User: The target is a DNA-binding LytR/AlgR family response regulator from an unclassified Paenibacillus.

Target sequence: MGESERIVFPVLRKDGHSFSVDYVALEDIEFFEFIDNRVWAFTPNGKFQMLHTITDYAHLDGFAQTDRPFVVNQSRVVAFDPTWSQVLFKNKSRANVSGNLAKMLRSWLNHLPKV

Starting nanobody, numbered sequentially along its chain: QVQLVESGGGSVQAGGSLRLSCAASGNFLGIFWRGWFRQAPGKEREGVAALNAVDGTTYYADSVKGRFTVSLDNAKNTVYLQMNSLKPEDTALYYCAASKSLDLRDVLSPSEYVYWGQGTQVTVSA

Co-folded model of the target and the binder:
């Protein structure tokens, strides 16, 4: 069965010299990252530029801000790397966890497999 | 989602004390700010106290400084507002609120907070 009920975000996709509207499902997003004044959603199928601030995405259910530029989807995290203080996703992407926030997130991070 | 439930409201004579509690439940991971707000009849909701759960820093409205204390019990995931030397002008519906944002521009502004409780009434008689 495909996804029958889900939250999606409209994004612009460049298609040659024009733009088309595409959609990214919330459950497909691994994390949001703020890079060069832009917020990006990272998914297994690529990254998409978002229209809102990292602060706005921090409030999504099941998401947690792990560092100033990172908001992660907890359900998509598969492991924690304590050496580099990063959470890992199935597609081997990584998001930082700052030292201060690792303390606040300890109960969650401790239950993750370690690499 | 995060659920916030206030308790501890009631009626007290001026000069008295009350302690409000706000228990958080649900997916409260990454709640970095807890705040107390109040709204008297006919007035706008105003910030009373806020606590940064990462470093324990507290903030208070000028009208309550020295009388109110906000604290957090991490084991119970419960924030408290100890209210001493209560005045009739403290009469209001008190709300707790929470934010998952790491940085807030104005920690006592209701617009910085996304999760809200239902409120608990505090009435201070002369």
């Amino acid at each position: 069965m495909g996804e029958s009920e889900r939250i999606v975000f409209p994004v612009l996709r460049k298609d040659g010299h024009s733009f088309s509207v595409d959609y990214v499902a919330l459950e497909d997003i691994e994390f949001f990252e703020f890079i060069d004044n832009r917020v990006w959603a990272f998914t297994p199928n690529g990254k998409f530029q978002m229209l809102h601030t990292i602060t706005d995405y921090a409030h999504l259910d099941g998401f947690a801000q792990t560092d100033r530029p990172f908001v992660v989807n907890q359900s998509r995290v598969v492991a924690f790397d304590p050496t580099w203080s990063q959470v890992l996703f199935k597609n081997k992407s990584r998001a930082n966890v700052s030292g201060n926030l690792a303390k606040m997130l300890r109960s969650w991070l401790n239950h993750l497999p370690k690499v | 989602q995060v659920q916030l439930v206030e308790s501890g409201g009631g009626s007290v004579q001026a000069g008295g004390s009350l302690r409000l509690s706000c228990a958080a439940s649900g997916n409260f991971l990454g709640i970095f700010w807890r705040g107390w707000f109040r709204q008297a009849p006919g007035k706008e909701r105003e910030g009373v106290a806020a606590l940064n759960a990462v470093d324990g820093t507290t903030y208070y409205a000028d009208s309550v400084k020295g009388r109110f204390t906000v604290s957090l019990d991490n084991a119970k995931n419960t924030v408290y507002l100890q209210m001493n030397s209560l005045k009739p002008e403290d009469t209001a519906l008190y709300y707790c609120a929470a934010s998952k944002s790491l940085d807030l521009r104005d920690v006592l502004s209701p617009s910085e907070y996304v999760y809200w409780g239902q409120g608990t009434q505090v009435t201070v008689s002369a």

Expert: All structures and binding effects here are computed rather than measured, so they may be mistaken.

User: The first variant is G30R/K100M. G30 in CDR1 grazes target L105, while K100 in CDR3 lies against target H59, hydrogen-bonds to it through its own backbone, and bonds to the target backbone at L60 and F63. What happens?

Expert: The pair gives a predicted loss, so the starting design remains the parent. The variant cannot be placed reliably on the target. Methionine lacks the amino group that lets lysine donate hydrogen bonds to backbone carbonyls, a plausible cost, but the arginine could also contribute.

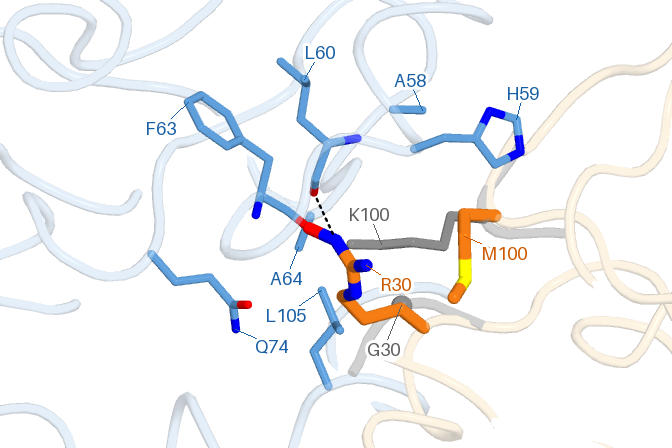
G30R/K100M near target H59, L60, F63 and L105, with old side chains gray, new ones orange and target residues blue. In every panel, a dashed line is a polar contact in that particular model; the text follows the consensus of the predictions, so the two can differ.

User: Y115 in CDR3 hydrogen-bonds to the backbone of target H59. How does Y115F fare?

Expert: It brings a large predicted gain and becomes the parent. F115 rests against target H59, and binder K100 adds contact with target A58. Without a hydroxyl to satisfy, the ring may settle more comfortably against the histidine.

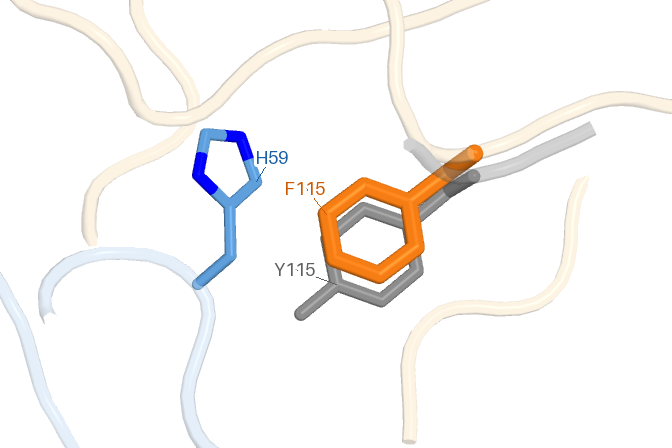
Y115F beside target H59.

User: What about F32M? This CDR1 phenylalanine touches target Q65, L101 and M104.

Expert: The predicted loss is large, and F32 stays. No dependable bound arrangement emerges. Methionine is also hydrophobic, so its shape or greater flexibility may be the difficulty.

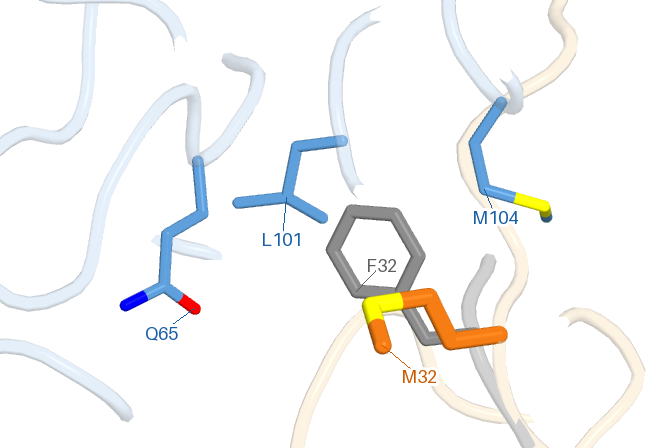
F32M with target Q65, L101 and M104.

User: L102 in CDR3 sits against target R68 and L101, and in the starting design its backbone bonds to target Q65. What does L102W do?

Expert: It causes a large predicted loss, so the parent keeps leucine. Tryptophan touches target Q65, R68 and L101 and also reaches D67. Contacts alone do not explain the result, though the broad, rigid ring may fit this site poorly.

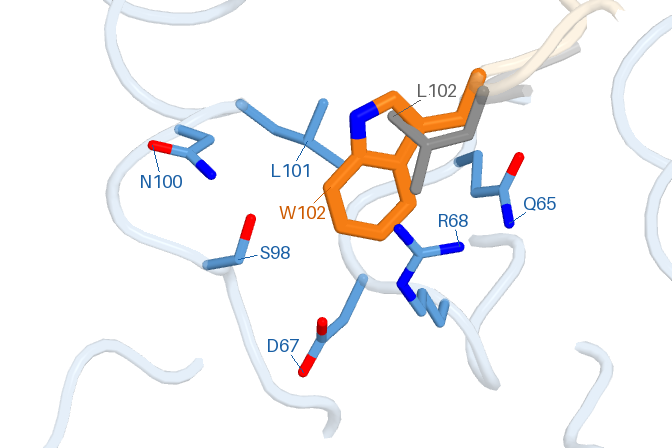
L102W among target Q65, D67, R68 and L101.

User: Binder G30 only brushes target A64 and L105. Does G30F change anything?

Expert: The prediction is essentially level, and glycine is retained. The ring meets target A64, Q74, L105 and W108, but binder L29 loses target Q74 and binder F115 loses target H59, among other shifts. New packing may simply be offset by packing given up elsewhere.

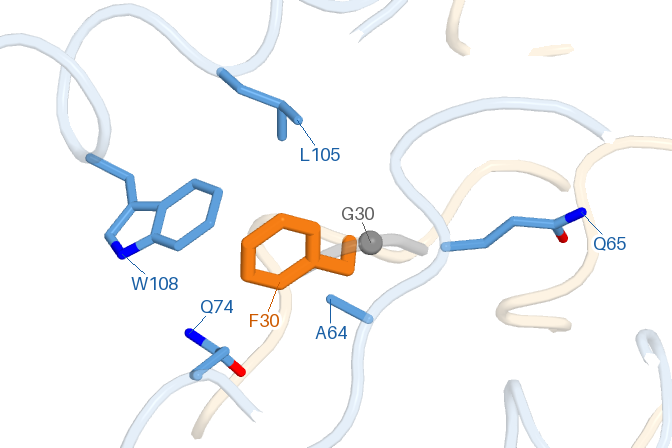
G30F with target A64, Q74, L105 and W108.

User: And F115Q, at the binder ring that leans on target H59?

Expert: That swap is a predicted loss and is dropped. Glutamine finds no lasting partner, and binder K100 loses both its contact with target A58 and its backbone bond to H59. A flexible polar side chain probably cannot replace the flat surface that phenylalanine offers the histidine.

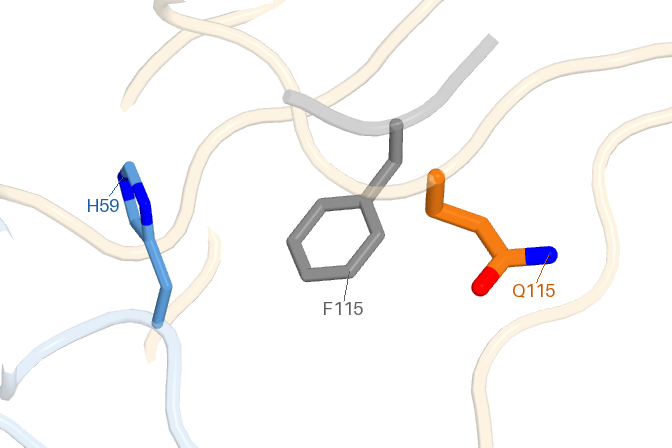
F115Q next to target H59.

User: V107 in CDR3 has no consistent contact with the target. What comes of V107P?

Expert: A predicted gain, which puts P107 into the parent alongside F115. Proline makes no steady contact either, so the interface offers no direct explanation. Its ring restricts the backbone and might help hold CDR3 in a suitable shape.

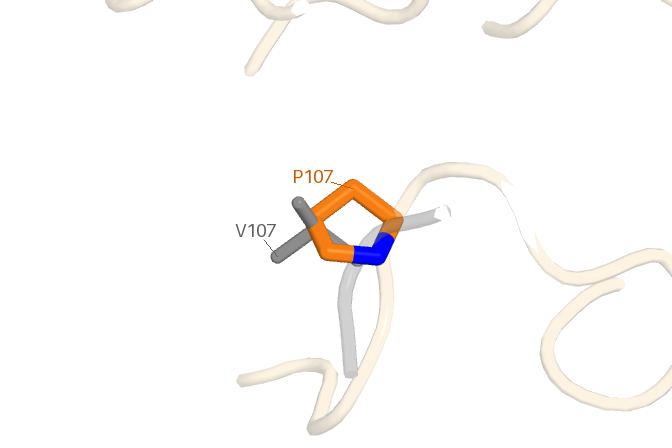
V107P, with no target residue near enough to show.

User: In this parent, binder F32 lies against target L101 and M104. How does F32W compare?

Expert: It comes out about even in the prediction, leaving the parent unchanged. Tryptophan keeps both contacts, reaches target L105 and hydrogen-bonds to the backbone of target Q65. Binder N27 and A53, however, lose target Q74 and M104 respectively, which may cancel the benefit.

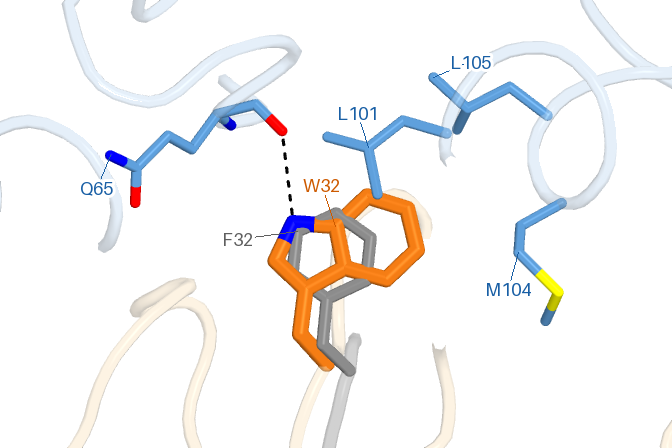
F32W with target Q65, L101, M104 and L105.

User: L102G/V114D changes two CDR3 residues. L102 contacts target Q65, R68 and L101, and V114 touches target H59. What is the result?

Expert: Together they produce a large predicted loss, and neither is kept. The complex is too uncertain to read contacts from. Glycine removes leucine's packing surface and loosens the loop, while aspartate puts charge at a nonpolar contact. Either or both could be responsible.

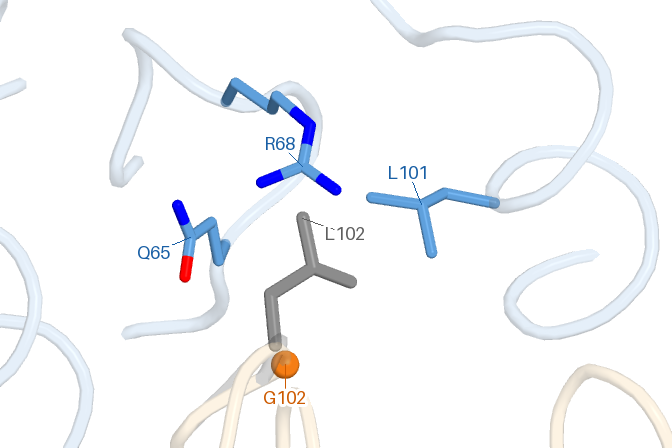
L102G laid onto the parent's pose, with target Q65, R68 and L101.

User: In CDR1, N27 hydrogen-bonds to target Q74, and L29 nestles among target A64, Q74, L105 and W108. What about N27L/L29E?

Expert: The prediction shows a loss, so the parent stands. L27 has no stable partner. E29 still touches target L105 and bonds to the target backbone at S107 and W108, but leaves A64 and Q74. A carboxylate probably suits this largely hydrophobic patch less well than leucine, though its effect cannot be separated from that of removing asparagine.

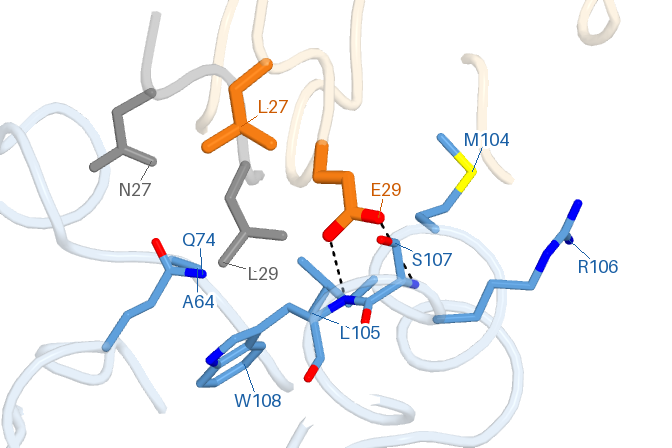
N27L/L29E with target A64, Q74, L105, S107 and W108.

User: D103 in CDR3 forms a salt bridge with target R68. How does D103I turn out?

Expert: As a predicted loss, so aspartate stays. Isoleucine only skims target R68. The likely cost is the charge pairing, which a hydrocarbon side chain cannot supply.

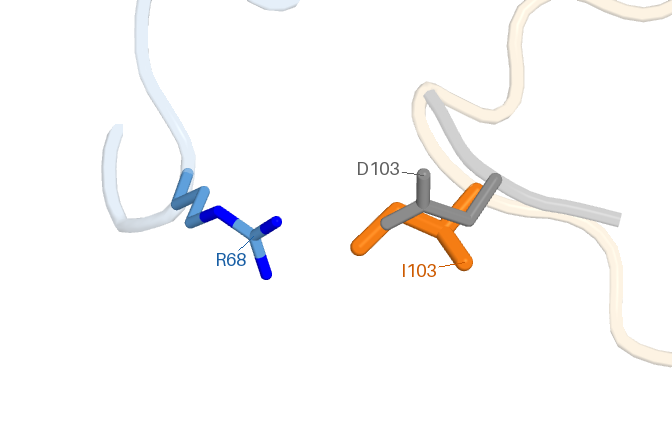
D103I beside target R68.

User: What does F32Y do to the binder ring that touches target L101 and M104?

Expert: It yields a predicted gain, and Y32 joins the parent. Tyrosine preserves that packing and adds a hydrogen bond to the backbone of target Q65. The bond may help, but tryptophan makes one too without a gain, so how the side chain fits among its neighbors probably matters as well.

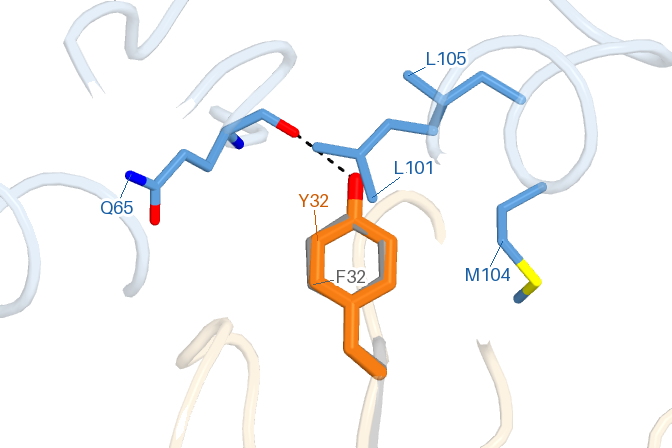
F32Y with target Q65, L101, M104 and L105.

User: Binder D103 still pairs with target R68. What happens with D103E?

Expert: Predicted binding holds steady, and the parent keeps D103. Glutamate forms the same salt bridge. Taken with the isoleucine variant, this suggests that negative charge matters more here than exact side-chain length.

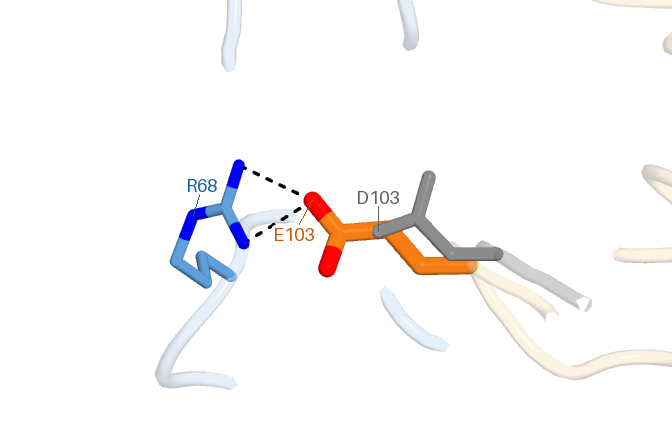
D103E beside target R68.

User: Consider G30D/S99G. Binder G30 lightly touches target A64 and L105, and S99 in CDR3 hydrogen-bonds to target H59.

Expert: A large predicted loss follows, and both swaps are discarded. D30 contacts target A64 while binder L29 loses it, and G99 no longer holds target H59. Charge beside a nonpolar patch and removal of serine's hydroxyl are both plausible costs, but this variant does not tell them apart.

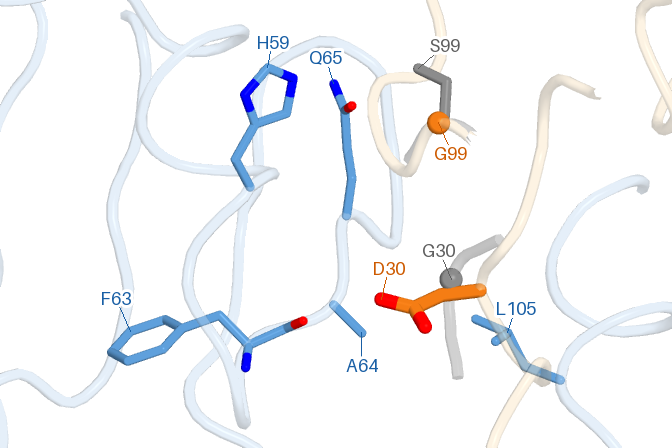
G30D/S99G with target H59, A64 and L105.

User: R105 in CDR3 has no regular partner on the target. Does R105S matter?

Expert: There is no appreciable predicted change, so arginine remains. Serine is similarly unengaged, although binder A53 regains contact with target M104. This side chain seems to contribute little to the interface.

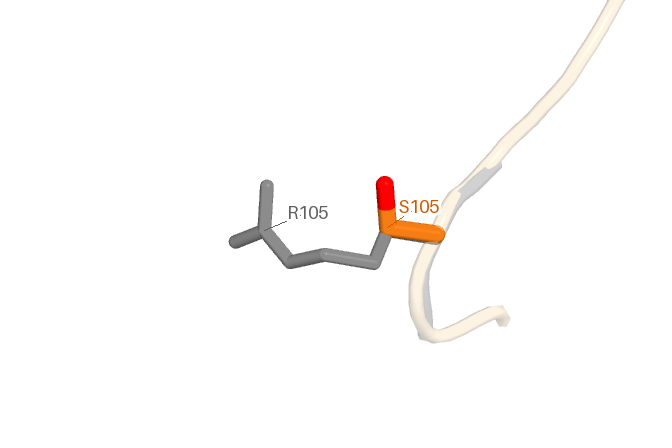
R105S, with no target residue within drawing range.

User: How about Y32V/T57K? Binder Y32 bonds to the backbone of target Q65 and lies against target L101 and M104, while T57 in CDR2 makes no sustained contact.

Expert: The combination is a predicted gain and becomes the parent. V32 touches only target M104, and K57 has no steady partner. Binder N27 moves from target Q74 to hydrogen-bond with target D61 and touch G62. Compact valine may let CDR1 resettle, or lysine may act through longer-range electrostatics, but neither swap can be credited alone. In this setting, position 32 evidently does not require a ring.

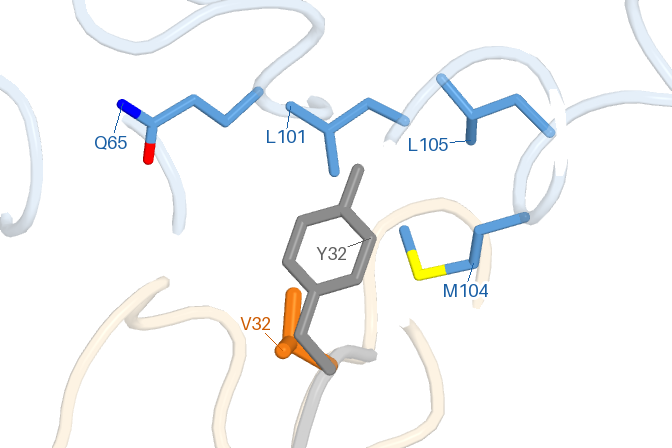
Y32V with target Q65, L101, M104 and L105.

User: Binder L102 continues to sit against target Q65, R68 and L101. What is the effect of L102N?

Expert: The variant suffers a large predicted loss and is set aside. Its placement on the target is unresolved. Asparagine is near leucine in size but polar, which suggests that the site depends on nonpolar surface.

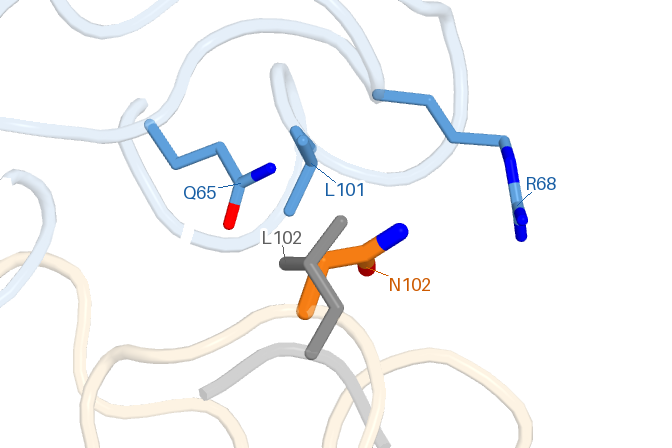
L102N with target Q65, R68 and L101.

User: And L102R, replacing the same leucine against target Q65, R68 and L101?

Expert: Here too the predicted loss is large, and leucine stays. There is no trustworthy pose to inspect, but arginine would bring a long, positively charged side chain close to target R68. Across the swaps at this position, the likeliest reading is that both hydrophobicity and size count.

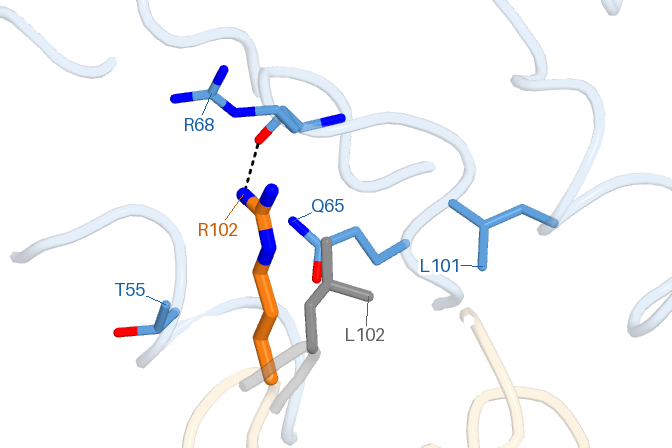
L102R with target T55, Q65, R68 and L101.

User: Which design is best overall, and what does this target want from a binder?

Expert: The best carries F32V/T57K/V107P/Y115F, with a large predicted gain over the start and a confidently modelled interface.

Its sequence: QVQLVESGGGSVQAGGSLRLSCAASGNFLGIVWRGWFRQAPGKEREGVAALNAVDGKTYYADSVKGRFTVSLDNAKNTVYLQMNSLKPEDTALYYCAASKSLDLRDPLSPSEYVFWGQGTQVTVSA

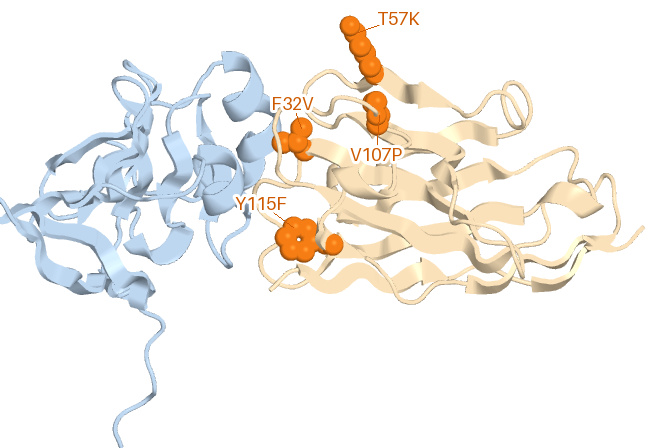
The whole final complex, with the target pale blue, the binder pale orange and side chains that differ from the start as orange spheres.

The predictions favor a CDR3 that surrounds target H59, with hydrogen bonds from S99 and K100 and nonpolar packing from V114 and F115. Binder K100 also bonds to the target backbone at A58, L60 and F63. The evidence is clearest at 115, where phenylalanine outperforms tyrosine and glutamine; the other three are changed only in pairs. In the same loop, the predictions prefer leucine at 102 against target Q65, R68 and L101, either acidic residue at 103 for target R68, and proline at 107, perhaps for loop shape.

In CDR1, they favor hydrophobic L29 against target A64, L105 and W108 together with polar N27. Position 30 tolerates glycine or phenylalanine. Position 32 needs to fit against target M104, where tyrosine does well and valine accompanied by K57 does better.

The swaps to avoid, by these predictions, are bulky, polar or positively charged replacements for binder L102, methionine at 32, and removal of the negative charge at 103. Paired swaps that put charge at 29, 30 or 114 also fare poorly. Extra contacts alone do not assure a predicted gain, so the safer aim is a side chain whose size and chemistry match its patch of the target.